Fitting a minibinder to a DUF4406 domain-containing protein

How does a small helical protein grip a surface that is partly oily and partly charged? This site on a DUF4406 domain-containing protein from Eubacteriales sets aromatic and aliphatic side chains among lysines, arginines and small polar groups. Covering it displaces water, which is generally favorable over hydrocarbon but costly around polar groups unless they find new partners.

Target sequence: MEKVFVCSPMKGDVEKNLKLAKFVARVLINSGYIPVVPHLYFPQFLDDNDQYERIKGIKMGVELMKECDRMWIIGTTITNGMEYEINEAKKAKVPAILYDEKLRQIDTATILLDDRLDADYRRIVKGLLFYRY

Starting binder, 63 residues: QKKKMSEEEIIRMILSAKARLKARRAAGEPSRETTEEILSVAHFIADRNPDFDVADLYEIIFQ

Modelled complex:
Amino acid sequence: MEKVFVCSPMKGDVEKNLKLAKFVARVLINSGYIPVVPHLYFPQFLDDNDQYERIKGIKMGVELMKECDRMWIIGTTITNGMEYEINEAKKAKVPAILYDEKLRQIDTATILLDDRLDADYRRIVKGLLFYRY
Amino acid sequence: QKKKMSEEEIIRMILSAKARLKARRAAGEPSRETTEEILSVAHFIADRNPDFDVADLYEIIFQ
């Protein structure tokens, strides 16, 4: 059973971001995958408002990501924590799929034409190993 | 451009999706294809009724 790392926003609207992460996890479970969602797990033990503990949580999440078969990147905006995870996924060659926050796949062939995406998004996802189902 | 659905149309579409999900589970349908179909229904409703959240629709159909 494949493990899928969920790369989604955590900071900002915390309630909205938690609901999104849970939705993605349930879709993965119902699809026959194991969701790996460190930002639903580590905040039970770490204070995200403490910069040292936040960085520690992100680094531990990356160690878990390296053991996953795939990465799902969620949303049309990439946060600093997501950017770190994505850069580490490039190094680890973990294949990724891009989704918007409604779990509609973002077509990697037409990223430059997608008006929802900005230059930072395009720069950050460049160099990922992409896959399709 | 997308026309808003009536409440009755939404309910009928949800119930139809739930019935198809039940039939596919009984037939041993692969989970991924079933999940993609349910997401498509949730997207169709949410696109026409912006007050409905895709995650909420997904959960309702899968119950």
């Amino acid at each position: 059973m494949e493990k899928v790392f969920v790369c989604s926003p955590m900071k900002g609207d915390v309630e909205k971001n938690l609901k999104l992460a849970k939705f993605v996890a349930r879709v993965l479970i119902n699809s026959g995958y194991i969701p790996v969602v460190p930002h639903l797990y580590f905040p039970q033990f770490l204070d995200d408002n403490d910069q040292y503990e936040r960085i520690k949580g992100i680094k531990m999440g990356v160690e878990l990501m390296k053991e996953c078969d795939r990465m799902w990147i969620i949303g049309t905006t990439i946060t600093n924590g997501m950017e770190y995870e994505i850069n580490e996924a490039k190094k680890a060659k973990v294949p990724a799929i891009l989704y918007d926050e409604k779990l509609r796949q973002i077509d990697t062939a037409t990223i430059l034409l997608d008006d929802r995406l900005d230059a930072d998004y395009r720069r950050i996802v460049k160099g990922l190993l992409f896959y399709r189902y | 451009q997308k026309k808003k659905m009536s409440e009755e149309e939404i309910i009928r579409m949800i119930l139809s999706a739930k019935a198809r999900l039940k039939a596919r589970r009984a037939a041993g349908e692969p989970s991924r294809e079933t999940t993609e179909e349910i997401l498509s229904v949730a997207h169709f409703i949410a696109d026409r009724n912006p007050d409905f959240d895709v995650a909420d629709l997904y959960e309702i159909i899968f119950q």

All structures and changes in binding described here are computed, not measured.

In the starting model, binder Leu39, Val54, Ala55 and Tyr58 gather around target Phe23. Binder Asp53 and Asp56 pair with target Lys19, binder Glu59 with target Arg26, and binder Asp47 with target Arg104. Every swap is in the binder, and each mutant is built on and compared with the best design so far. Swaps are carried forward only where stated.

1. With D53E introduced, predicted affinity holds about steady. Asp53, in a binder loop, forms a salt bridge with target Lys19, and glutamate does the same. The loop and the flexible lysine apparently accommodate the longer acid without profiting from it. The starting design stays in place.

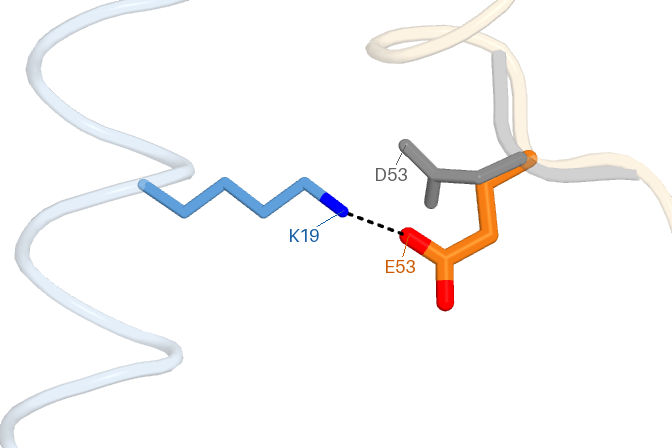
Binder swap D53E beside target Lys19, with the old side chain in gray, the new one in orange and the target residue in blue. The close-ups each come from a single predicted structure, whose polar contacts are dashed; only those that persist from model to model count as bonds in the text.

2. The complex bearing L39V, V54T and F62L is predicted to be far looser. The shorter Val39 still reaches target Val27 but loses Phe23. Binder Thr54 only grazes target Phe23 and Lys102, and binder Leu62 retains little of the phenylalanine's contact with target Asn30. Thinner packing probably explains the loss, though no swap can be singled out.

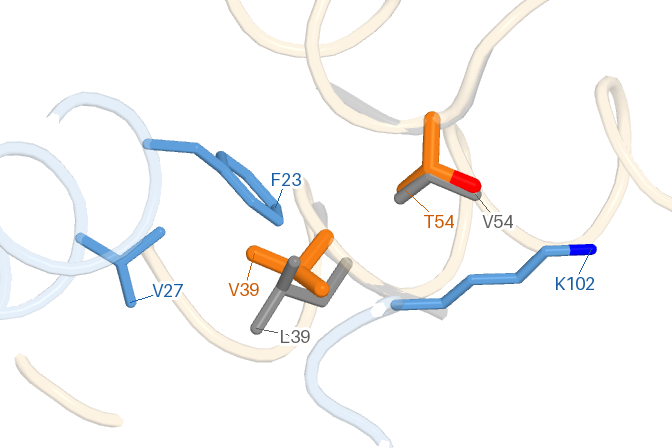
Binder swaps L39V and V54T with target Phe23, Val27 and Lys102.

3. After R32L, D53Y and E59Q, modelled binding is far worse. Binder Arg32 lies against target Ser31, Tyr33 and Tyr133, whereas leucine reaches only Tyr133. The neutral Tyr53 and Gln59 give up the salt bridges to target Lys19 and Arg26. Lost reach and lost charge pairing may both contribute.

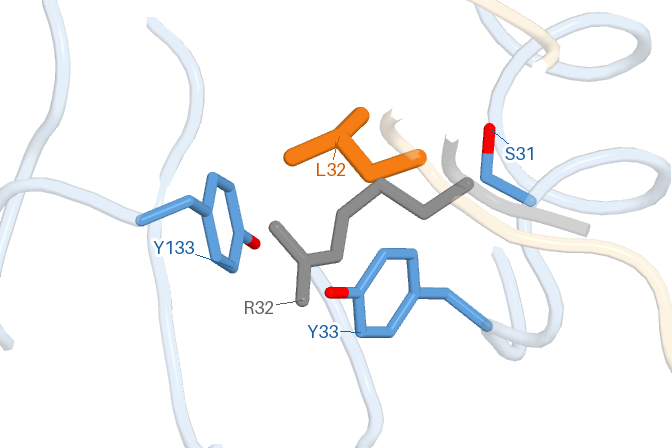
Binder swap R32L with target Ser31, Tyr33 and Tyr133.

4. H43D, V54W and A55M: computed binding deteriorates. Locally the swaps look attractive. Asp43 trades a backbone hydrogen bond for salt bridges to target Lys102 and Arg104, Trp54 keeps the valine's partners, and Met55 extends to target Lys19 and Leu20. However, binder Asp47 and Asp56 lose their own salt bridges, so the new contacts may come at the expense of established ones.

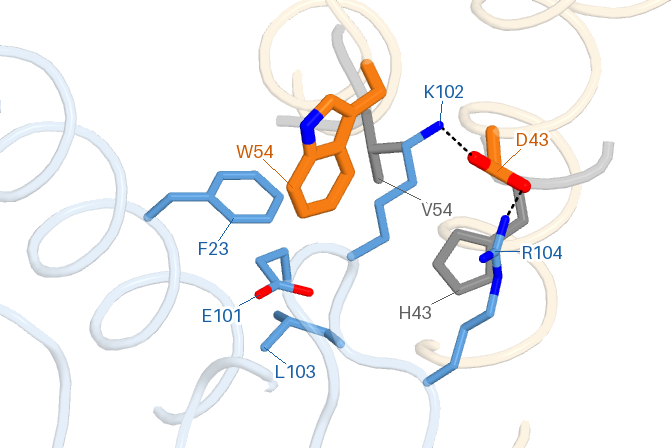
Binder swaps V54W and H43D with target Phe23 and the stretch from Glu101 to Arg104.

5. For T35V, the predicted outcome is a gain of affinity. Thr35, on binder helix 2, hydrogen-bonds to the backbone of target Asn30, while the similarly shaped valine rests against that residue. A hydroxyl must shed water to bond at an interface, and here a methyl group may be the better bargain. T35V is carried forward.

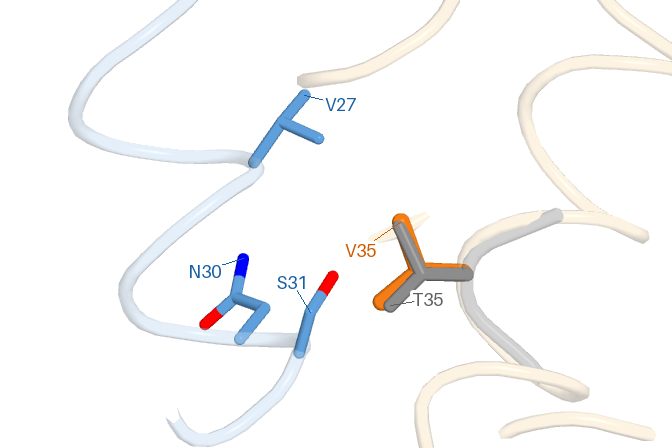
Binder swap T35V with target Val27, Asn30 and Ser31.

6. With V54E and D56N introduced, predicted affinity falls sharply. Glu54, on binder helix 3, gains salt bridges to target Lys102 and Arg104 but leaves Phe23. Binder Asn56 merely brushes target Lys19, which the aspartate paired with. The new charge pairs seem unable to repay what is surrendered.

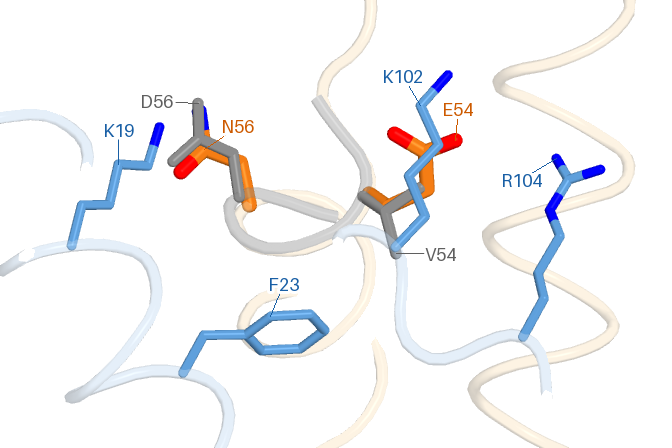
Binder swaps V54E and D56N with target Lys19, Phe23, Lys102 and Arg104.

7. The complex bearing R32E, Y58F and E59R is expected to be much looser. Glu32 hydrogen-bonds to target Tyr33 but loses Tyr133. Binder Phe58 preserves the ring's packing, yet lacks the hydroxyl that bonded to target Asn30. Binder Arg59 puts a positive charge beside target Arg26, turning attraction into likely repulsion, a plausible but not isolated cause.

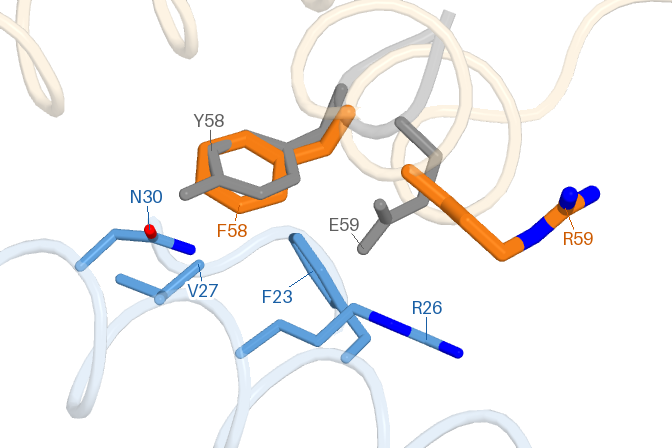
Binder swaps Y58F and E59R with target Phe23, Arg26, Val27 and Asn30.

8. After D56E and Y58R, predicted binding is far worse than for the best design so far. The mutant cannot be placed reliably on the target, so its contacts are unknown. Binder Tyr58 had covered target Phe23 and Val27, and a charged arginine is presumably a poor substitute on an oily patch with positive neighbors.

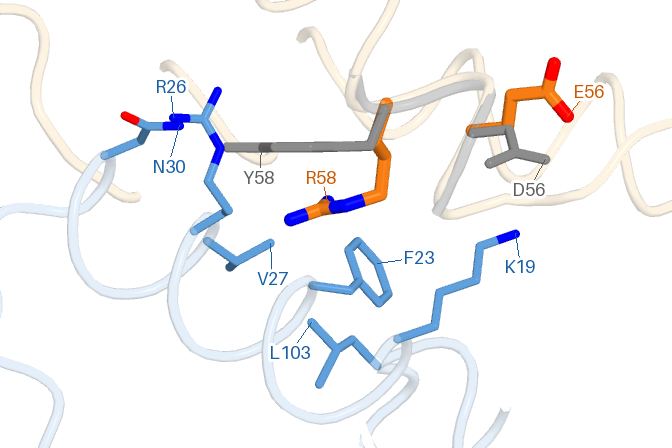
Binder swaps D56E and Y58R laid onto the earlier design's pose, with target Lys19, Phe23, Arg26, Val27, Asn30 and Leu103.

9. D47A and D53N: modelled binding deteriorates greatly. The aspartates paired with target Arg104 and Lys19 respectively, and neither neutral replacement finds a lasting partner. Binder Val54 also slips off target Phe23. Asparagine is close to aspartate in shape, so its lost contact, set beside the tolerated D53E, suggests that charge is what engages position 53.

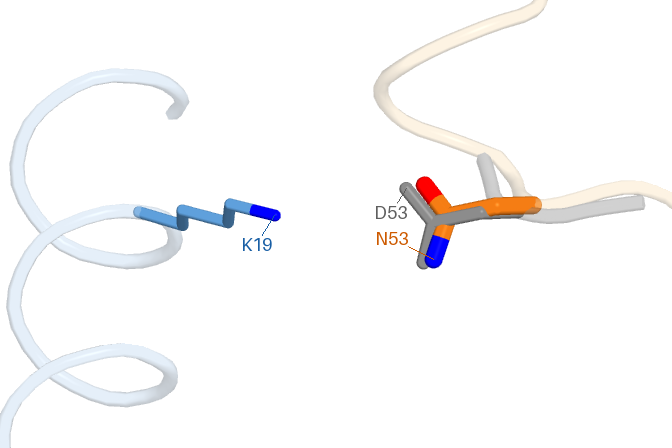
Binder swap D53N with target Lys19.

10. For H43R, the predicted outcome is essentially no change in affinity. Arginine keeps the histidine's hydrogen bond to the backbone of target Lys102 and also bonds to that of Leu103. It brings its positive charge close to target Arg104, however, and the effects may cancel. The binder retains His43.

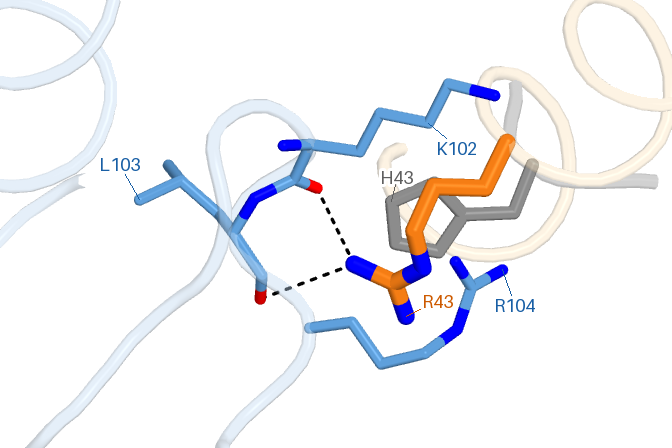
Binder swap H43R with target Lys102, Leu103 and Arg104.

11. With P30N, D47Y and A55Q introduced, computed affinity drops steeply. Neither the new loop asparagine nor Tyr47 holds on to the target, and the salt bridge to target Arg104 disappears. Gln55 lies against target Lys19 and Phe23, but binder Leu39 and Val54 both leave that phenylalanine, and Leu39 leaves target Val27 too. The damage appears to spread beyond the swapped positions.

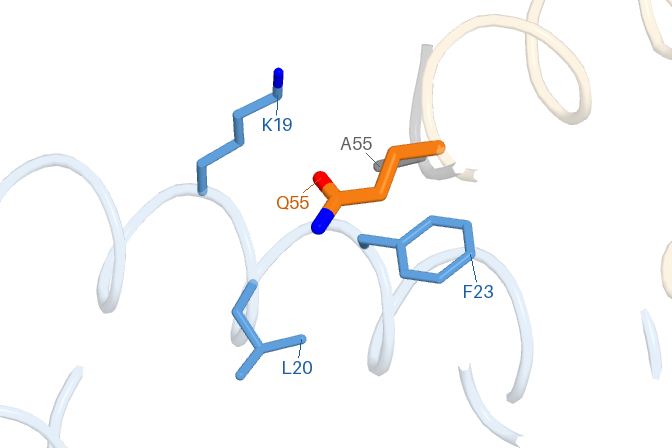
Binder swap A55Q with target Lys19, Leu20 and Phe23.

12. The complex bearing A55M, D56E and E59L is predicted to be far looser. Met55 adds contact with target Leu20, while Leu59 touches target Arg26 without pairing with its charge. Binder Glu56, although acidic, loses target Lys19, as does binder Asp53. With binder Leu39 also off target Phe23 and Val27, both charge pairing and packing seem to suffer.

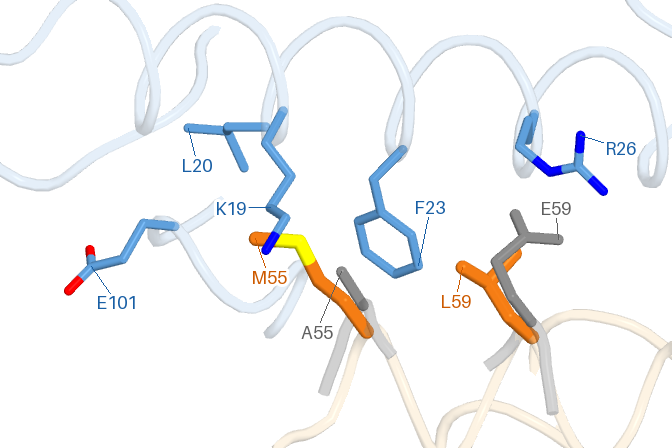
Binder swaps A55M and E59L with target Lys19, Leu20, Phe23, Arg26 and Glu101.

13. After L39I, D53P and E59L, modelled binding is much worse. Pro53 and Leu59 forfeit the salt bridges to target Lys19 and Arg26. Ile39, like valine earlier, keeps target Val27 but misses Phe23. Both residues branch nearer the backbone than leucine, so shape may matter here, although neither is tested alone.

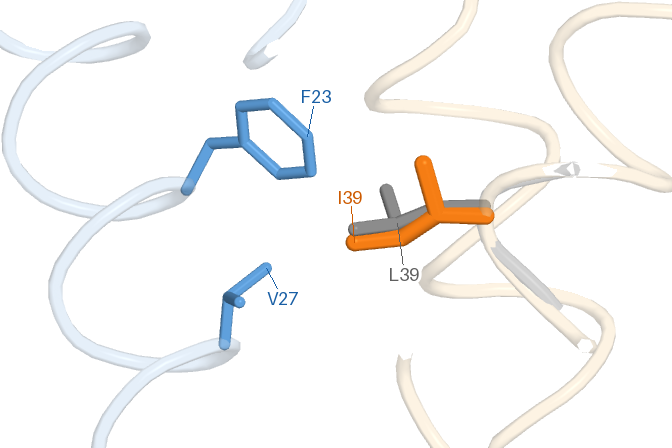
Binder swap L39I with target Phe23 and Val27.

14. P30V and S31N: predicted binding improves. These binder loop positions only skim the target around its Asn30, before and after. Elsewhere, binder Val35 gains packing against target Ser31, and binder Glu59 against target Arg26. The altered loop may let the helices settle differently, since its own contacts explain little. Both swaps are carried forward with T35V.

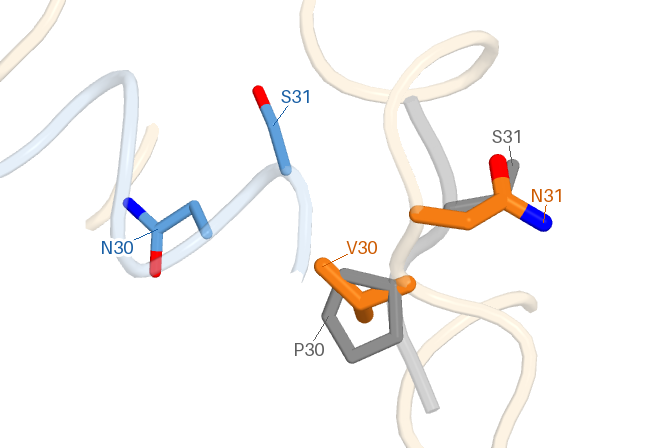
Binder swaps S31N and P30V with the target's Asn30 and Ser31.

15. For Y58W, E59D and F62I, the predicted outcome is a large loss of affinity. Trp58 still covers target Phe23 and Val27 but loses the hydrogen bond to target Asn30, which binder Ile62 scarcely reaches. Asp59 keeps the salt bridge to target Arg26. Binder Arg32 and Val35 also lose some packing, hinting that the changed side chains disturb how helix 2 sits.

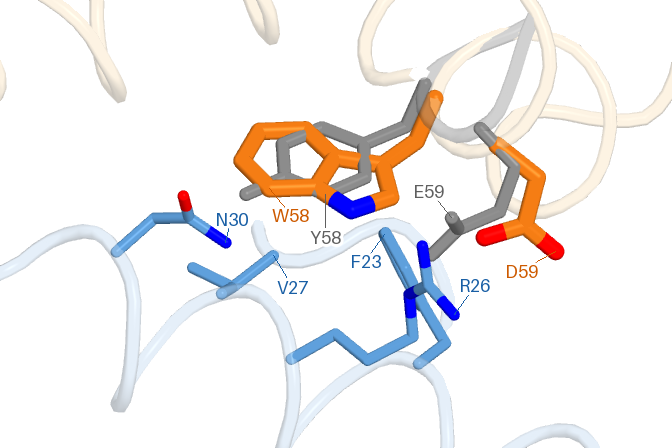
Binder swaps Y58W and E59D with target Phe23, Arg26, Val27 and Asn30.

16. With F44E, A46S and E59D introduced, predicted affinity rises. Binder position 44 makes no lasting target contact before or after, and Ser46 only brushes target Lys102. Asp59 retains the salt bridge to target Arg26 without the glutamate's packing. These contacts do not explain the gain, though extra negative charge may suit this positive site from a distance. All three swaps are kept.

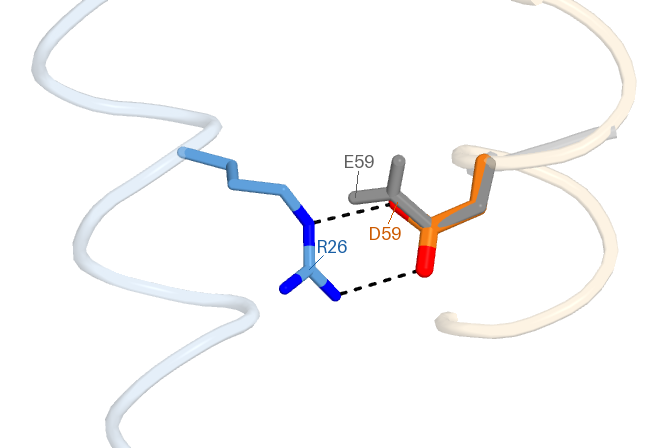
Binder swap E59D with target Arg26.

The best design overall combines P30V, S31N, T35V, F44E, A46S and E59D. It is predicted to bind far better than the start, and its interface is modelled with confidence.

Final sequence: QKKKMSEEEIIRMILSAKARLKARRAAGEVNRETVEEILSVAHEISDRNPDFDVADLYDIIFQ

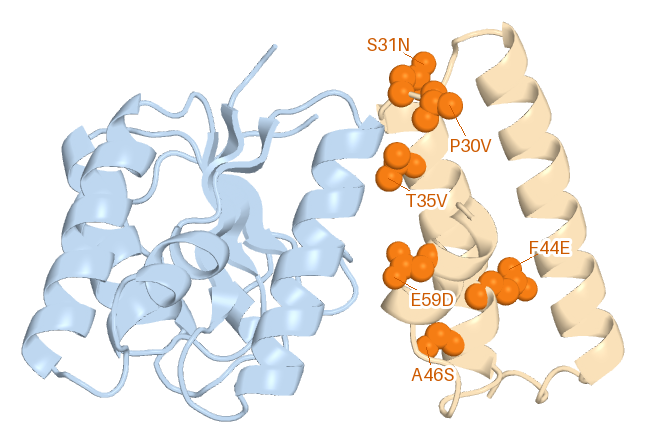
The whole final complex, with the target in pale blue, the binder in pale orange and side chains that differ from the start as orange spheres.

What does this target want from a binder? The predictions favor nonpolar cover for target Phe23 and Val27, supplied by binder Leu39, Val54, Ala55 and Tyr58. Around target Asn30, they favor binder Val35, the only swap to give a gain alone, alongside the retained Tyr58 hydroxyl and Phe62 ring. The long binder Arg32 spans target Ser31, Tyr33 and Tyr133, while either histidine or arginine at binder position 43 can bond to the backbone of target Lys102.

The predictions also favor acids at binder positions 47, 53, 56 and 59, facing target Arg104, Lys19 and Arg26. Either acid can make the salt bridge at 53 and 59, whereas the evidence at 47 and 56 supports only aspartate. Mutants that neutralize or reverse these charges, or thin the packing on target Phe23, fare poorly, although each carries several swaps. The models therefore favor preserving that arrangement and varying its margins, such as binder positions 30, 31, 44 and 46.